The target is an SCP2 sterol-binding domain-containing protein from Larsenimonas.

Target sequence: MHSLIESIRERLENHFNPRAARGIRNVFVFDLTDEKTYTLLIDDGTMQFDQYRHPEPDITFITDSATLERIFNGEVSGTTAMMMGDIKAEGDWMVATRLKRLFKTIK

The starting design is a helical minibinder of 94 residues: SIKEELISIFDRIKKVFSKEIDSEEFDEIAKDFKRFLFDKKLSKKQIRSFSNFFSSFFKQYRNKIAKDDPDDAEKFARLARLFSRLLRRLIEER

In silico complex, binder last:
Amino acid sequence: MHSLIESIRERLENHFNPRAARGIRNVFVFDLTDEKTYTLLIDDGTMQFDQYRHPEPDITFITDSATLERIFNGEVSGTTAMMMGDIKAEGDWMVATRLKRLFKTIK
Amino acid sequence: SIKEELISIFDRIKKVFSKEIDSEEFDEIAKDFKRFLFDKKLSKKQIRSFSNFFSSFFKQYRNKIAKDDPDDAEKFARLARLFSRLLRRLIEER
Repeated sequence: MHSLIESIRERLENHFNPRAARGIRNVFVFDLTDEKTYTLLIDDGTMQFDQYRHPEPDITFITDSATLERIFNGEVSGTTAMMMGDIKAEGDWMVATRLKRLFKTIK
Repeated sequence: SIKEELISIFDRIKKVFSKEIDSEEFDEIAKDFKRFLFDKKLSKKQIRSFSNFFSSFFKQYRNKIAKDDPDDAEKFARLARLFSRLLRRLIEER
């Protein structure tokens, strides 16, 4: 069964730019109100998007899976979603701007 | 107008703190904010979300600046407080 989260994972994997991730280590936690918690780990040219809560995130996003999909599809920018209250961020949200360089579809 | 004053604060921050501010990021945020100011009627929930976003956004920039220059961080904080006050006035007038 193809879930919305599995669609998100496929999009991240398909649009990941490993060269942009060279020398970068960042941990992004996604607390989804309608799903389990997911962690995106960027580590020196690699990415992992898996169901778990990393203990030391750089930033934690609180949102729902539909909003997350729209952001990762490029349908809405992360900044716009944060301003409108559709996604909240706790932590170093300046680190979140790196997602645009790491994934071609993120605005 | 209050809207013009709000937009001008972004220009002042970028000009004064050009070494500490990622200008592409700041321009993107200012552009999105300007679009919302002139686009359509915002709900109370959306207006509160703007206040929360900019409070957090300015706090993180202030903290980054303070690591290198506490006097500049205080100058930044004064501009951020002015922005917050103007935003509240704009929200209350709607």

The site on the target is mostly helical, with hydrophobic Met82, Met83, Met84, Trp93 and Met94 alongside polar residues such as Thr80 and Lys100. The binder meets it with its second and third helices. Every structure and binding effect here is computed, not measured. Each round starts from the best design so far.

## Round 1: position 50

What happens when binder Phe50 changes to Ile?

Predicted affinity falls, so Phe50 stays. Its ring lies against target Met83 and Met84, and the variant cannot be placed reliably. In these surroundings, the smaller, branched side chain may fit the methionines less well.

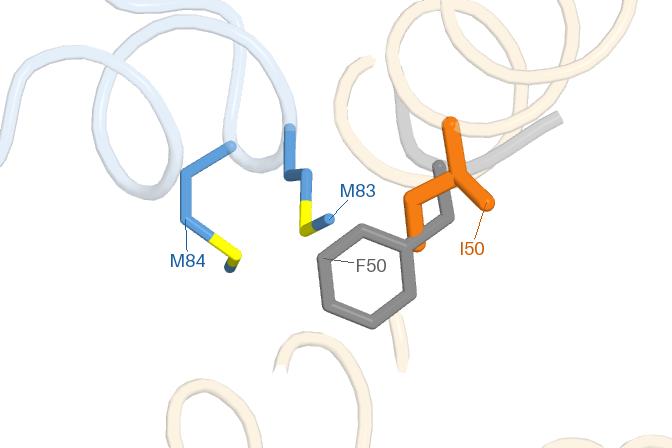
Phe50 to Ile, with the old side chain gray, the new one orange, and target Met83 and Met84 blue. Dashes in these pictures mark polar contacts in a single prediction; the description keeps to bonds found in a majority of the models.

## Round 2: positions 25 and 64

How does the binder fare with Glu25 to Pro and Lys64 to Arg?

The pair is computed to be unfavorable and is dropped. Glu25 only grazes the target, while Lys64 rests on target Met94. No dependable pose emerges. Proline may disturb the second helix, but its effect cannot be separated from arginine's.

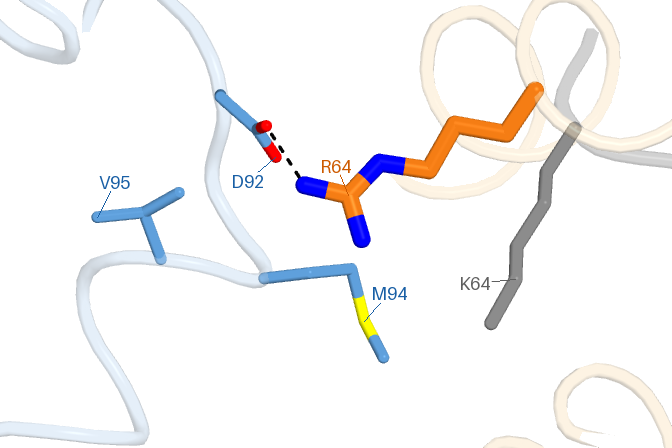
Lys64 to Arg beside target Asp92, Met94 and Val95.

## Round 3: positions 25 and 46

What follows from Glu25 to Ala with Gln46 to Phe?

Predicted binding is reduced, and neither is kept. Gln46 leans on target Met84, which might seem to suit a hydrophobic ring, yet the variant's placement is uncertain. The contacts do not reveal which substitution is responsible.

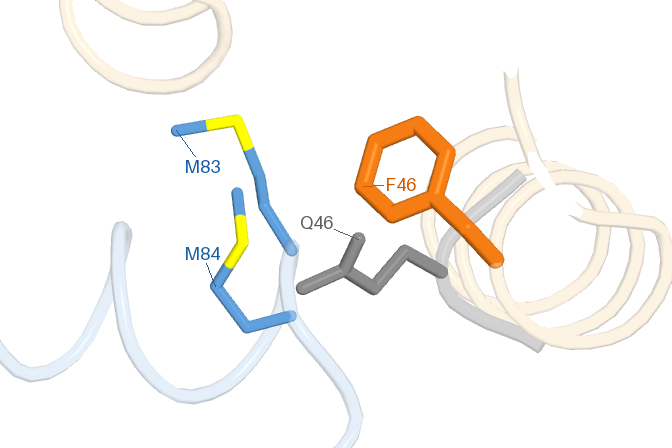
Gln46 to Phe near target Met83 and Met84.

## Round 4: position 25

What does Glu25 to Leu do alone?

The modelled interaction gets stronger, and Leu25 is carried forward. Where glutamate skims target Trp93, Met94 and Thr97, leucine settles against Thr97, and binder Asp32 gains a hydrogen bond to target Thr79. A sizeable nonpolar side chain probably suits this largely hydrophobic patch better than a charge.

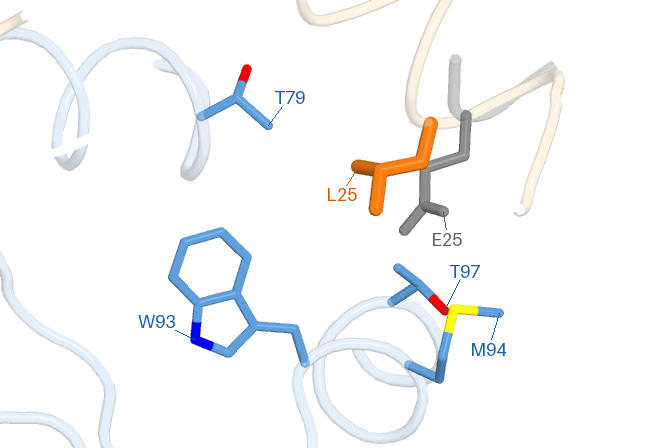
Glu25 to Leu among target Thr79, Trp93, Met94 and Thr97.

## Round 5: positions 56 and 57

What comes of Ser56 to Thr and Phe57 to Asp?

Predicted affinity falls sharply, and both are discarded. The original residues each contact target Trp93, and the variant has no convincing pose. The likelier culprit is aspartate, which offers the indole ring a charge instead of an aromatic partner.

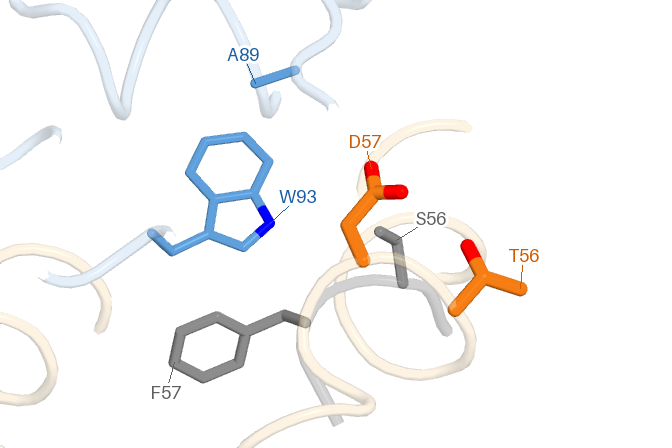
Phe57 to Asp and Ser56 to Thr by target Ala89 and Trp93.

## Round 6: positions 36, 53 and 57

How do Phe36 to Tyr, Phe53 to Gln and Phe57 to Met act together?

This variant is far less likely to bind, by the model, and is set aside. The phenylalanines collectively cover target Thr80, Met82, Met83, Met84 and Trp93. Disrupting that nonpolar cover may explain why no clear pose remains.

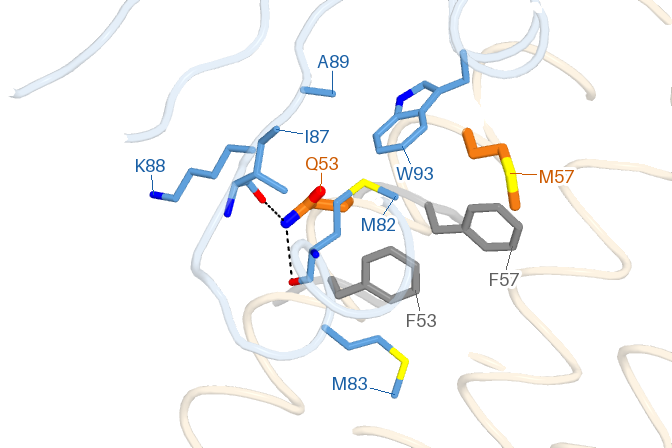
Phe53 to Gln and Phe57 to Met near target Met82, Met83 and Trp93.

## Round 7: position 53

What if the only substitution is Phe53 to Met?

Predicted binding is greatly reduced, so Phe53 remains. Its ring spans target Met82, Met83 and Trp93, whereas the methionine variant cannot be positioned with confidence. Hydrophobicity alone seems insufficient here: a broad, rigid ring probably matters.

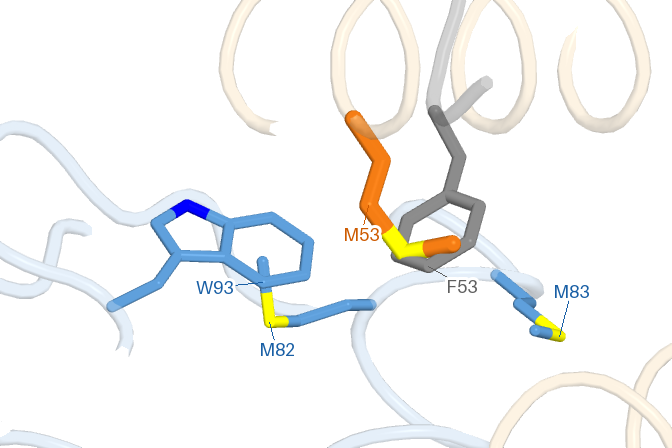
Phe53 to Met amid target Met82, Met83 and Trp93.

## Round 8: positions 28 and 53

Where do Glu28 to Lys and Phe53 to Gln lead?

The modelled interaction gets much weaker, and neither is retained. Glu28 hydrogen-bonds to target Thr79 and forms a salt bridge with target Lys100, which lysine could repel. The new pose is unreliable, and losing the Phe53 ring might alone explain the result.

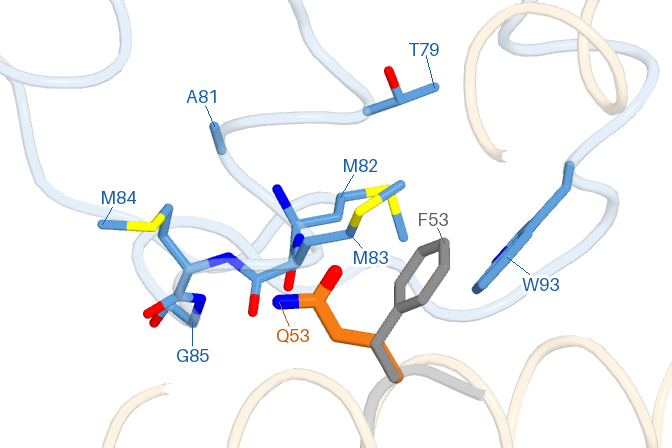
Phe53 to Gln, overlaid on the earlier design's pose, near target Met82, Met83 and Trp93.

## Round 9: positions 33 and 53

What is the effect of Phe33 to Ile with Phe53 to Tyr?

The combination is computed to be unfavorable and is dropped. Tyr53 still reaches target Met82, Met83 and Trp93, but position 33 loses its faint touch on Met83. Binder Phe36 also leaves target Thr80 and Met83, and binder Asp32 loses its bond to Thr79. These losses may outweigh binder Phe54's new contact with Met83.

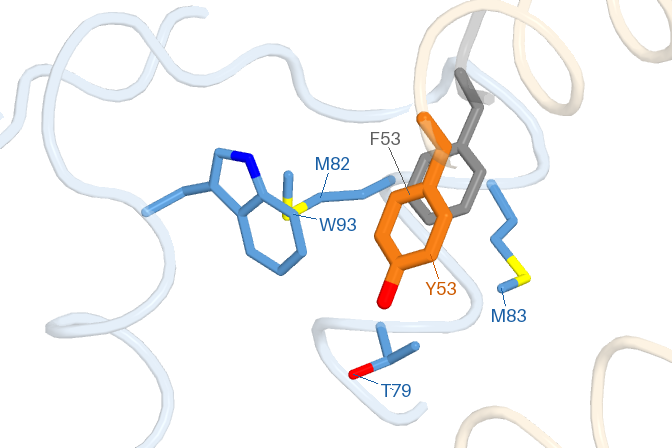
Phe53 to Tyr with target Thr79, Met82, Met83 and Trp93.

## Round 10: positions 49 and 70

How does the design respond to Ser49 to Lys and Pro70 to Lys?

Predicted affinity rises, and both join the best design so far. Lys49 stays against target Met84 but lacks serine's hydrogen bond to its backbone, while position 70 makes no lasting contact either way. The benefit may be indirect: binder Glu24 gains a salt bridge with target Arg101, and binder Leu25 reaches target Trp93.

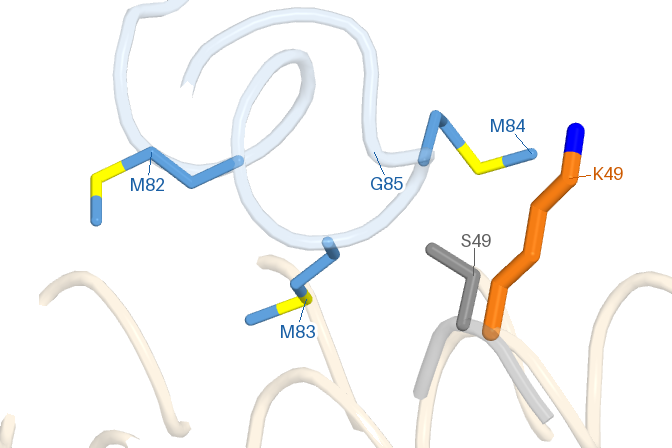
Ser49 to Lys beside target Met82, Met83, Met84 and Gly85.

## Round 11: positions 21 and 40

What do the loop substitutions Ile21 to Tyr and Lys40 to Met bring?

The design is more likely to bind, by the model, and both are kept. Ile21 touches target Met94, yet neither new residue steadily engages the target. The contacts leave this gain unexplained.

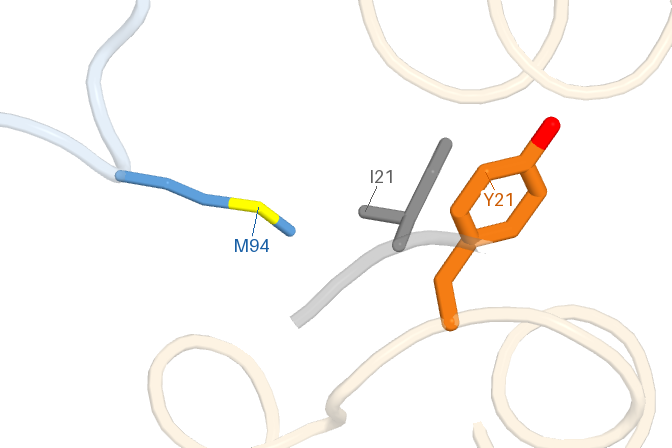
Ile21 to Tyr, shown with target Met94.

## Round 12: positions 36, 50 and 60

What results from Phe36 to Leu, Phe50 to Ile and Gln60 to Tyr?

Predicted binding is improved, and all three go forward. Leu36 holds target Met83 and Met84 but releases Thr80. Ile50 retains both methionines and adds a hydrogen bond between its backbone and that of Met83. Tyr60 preserves the bond to target Gly91's backbone while lying against Gly91 and Asp92. Since Ile50 alone lowers predicted affinity in round 1, its effect may depend on its neighbors, or its companions may offset it.

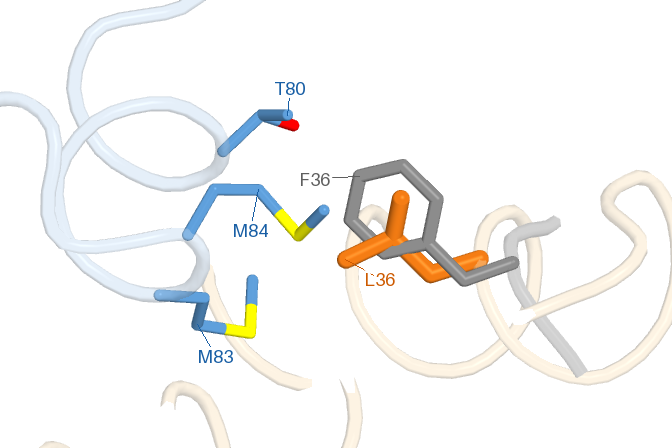
Phe36 to Leu near target Thr80, Met83 and Met84.

## Round 13: position 56

What happens with Ser56 to Glu?

Predicted binding is essentially unchanged, and Ser56 stays. Either side chain merely brushes target Trp93, suggesting a peripheral position that tolerates a charge.

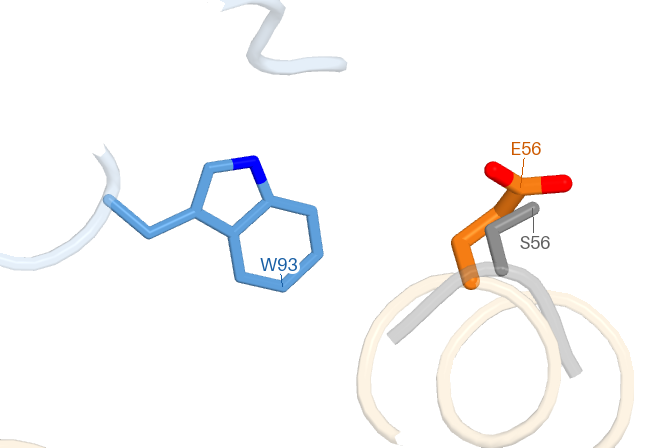
Ser56 to Glu beside target Trp93.

## Round 14: positions 28 and 51

How do Glu28 to Ala and Ser51 to Glu fare?

Predicted affinity holds about level, and neither is adopted. Alanine gives up the salt bridge to target Lys100, and position 51 stays off the interface. New hydrogen bonds from binder Tyr60 to target Asp92 and Trp93 may compensate, or the bridge may contribute little.

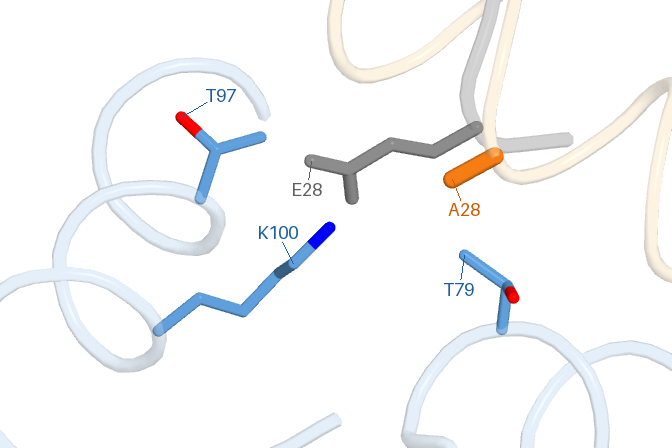
Glu28 to Ala with target Thr79, Thr97 and Lys100.

## Round 15: positions 35 and 50

What follows from Arg35 to Val and Ile50 to Lys?

The pair is computed to be strongly unfavorable and is rejected. Valine loses arginine's hydrogen bond to target Thr80. Lys50 still touches target Met83 but loses the backbone bond and the Met84 contact. Placing a charge among methionines is probably costly.

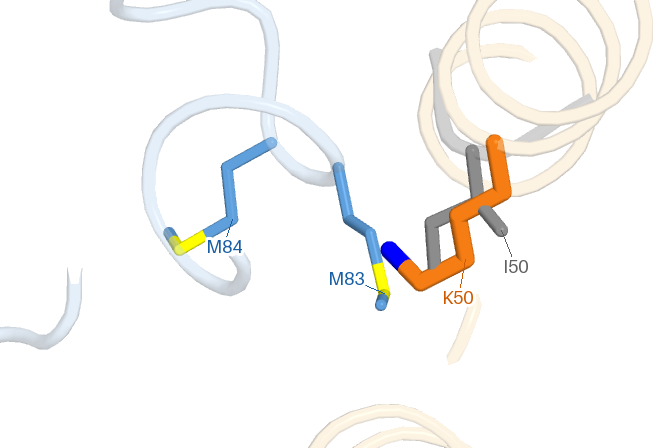
Ile50 to Lys by target Met83 and Met84.

## Round 16: positions 24 and 60

What do Glu24 to Lys and Tyr60 to Arg do?

The modelled interaction gets weaker, so neither is kept. Lys24 puts a like charge near target Arg101, presumably turning a salt bridge into repulsion. Arg60 keeps the hydrogen bond to target Gly91 but lacks the ring's packing against Gly91 and Asp92. Either change could contribute.

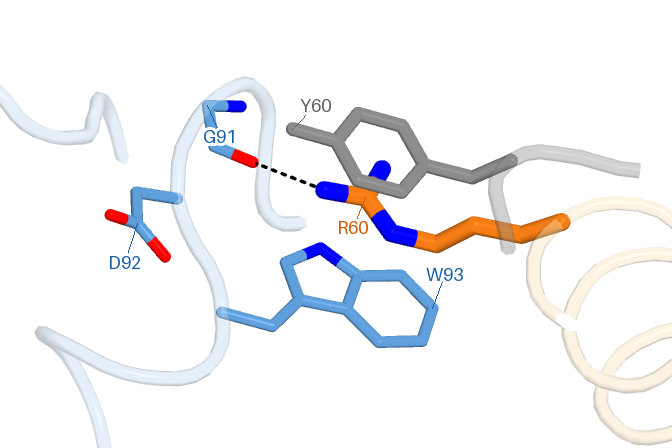
Tyr60 to Arg near target Gly91, Asp92 and Trp93.

## Round 17: positions 29, 84 and 88

What comes of binder Ile29 to Val, Ser84 to Leu and Arg88 to Lys?

Predicted affinity falls steeply, and all are discarded. Of the original residues, only Ile29 steadily contacts the target, at Thr79. Shortening it may loosen packing, or the other substitutions may unsettle the fourth helix. Without a trustworthy pose, the cause stays open.

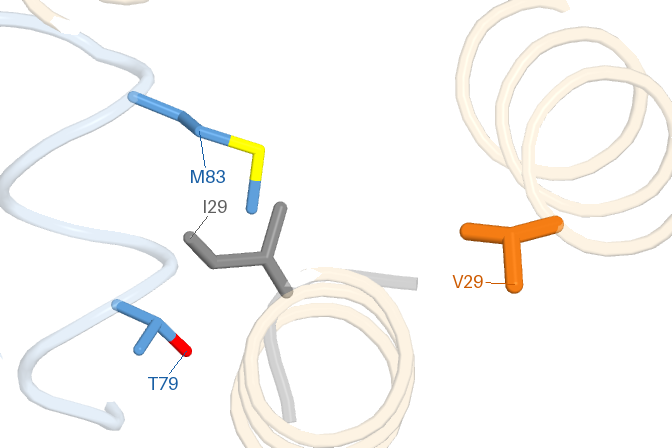
Ile29 to Val, superimposed on the earlier design's pose, with target Thr79 and Met83.

## Round 18: positions 36 and 54

How does the binder respond to Leu36 to Glu and Phe54 to Lys?

It is much less likely to bind, by the model, and neither is kept. Both positions lose contact with target Met83, although Glu36 still meets Met84. Charged groups prefer water and probably make poor partners for this nonpolar surface.

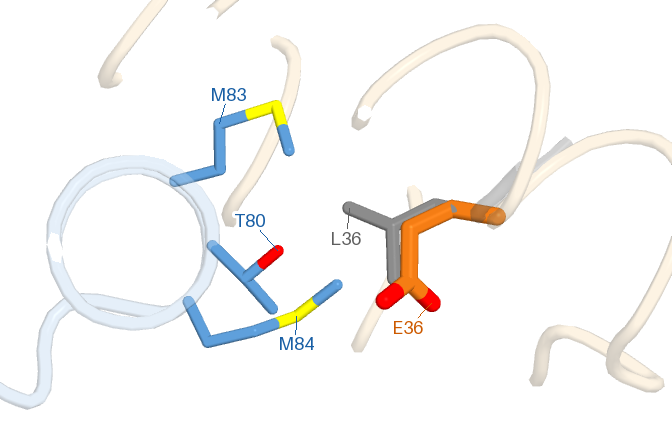
Leu36 to Glu beside target Thr80, Met83 and Met84.

## What the predictions favor

The best design overall comes from round 12, with a confidently modelled interface and predicted binding greatly improved over the start. It carries Ile21 to Tyr, Glu25 to Leu, Phe36 to Leu, Lys40 to Met, Ser49 to Lys, Phe50 to Ile, Gln60 to Tyr and Pro70 to Lys.

Final sequence: SIKEELISIFDRIKKVFSKEYDSELFDEIAKDFKRLLFDMKLSKKQIRKISNFFSSFFKYYRNKIAKDDKDDAEKFARLARLFSRLLRRLIEER

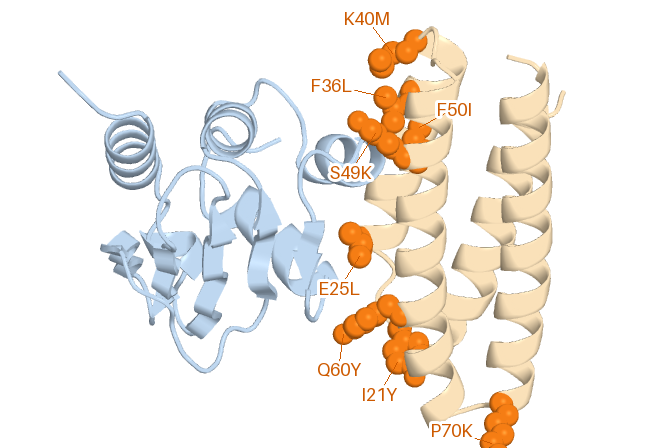
The final complex, with the target pale blue, the binder pale orange and side chains that differ from the start as orange spheres.

The predictions favor a hydrophobic binder face. Phe53 spans target Met82, Met83 and Trp93, and binder Phe57 adds a ring against Trp93. Nonpolar binder residues at 33, 36, 50 and 54 surround target Met83, while Leu25 and Tyr61 cover target Trp93 and Met94.

Around this core, the favored design places polar partners: binder Asp32 and Arg35 for target Thr80, binder Tyr60 for target Gly91's backbone, and an acid at binder position 24 for target Arg101. Binder positions 28 and 56 appear more forgiving.

The predictions argue against replacing Phe53, even with methionine. On the less direct evidence of combined substitutions, they also discourage charges at binder positions 36, 50, 54 and 57, and a positive charge facing target Arg101.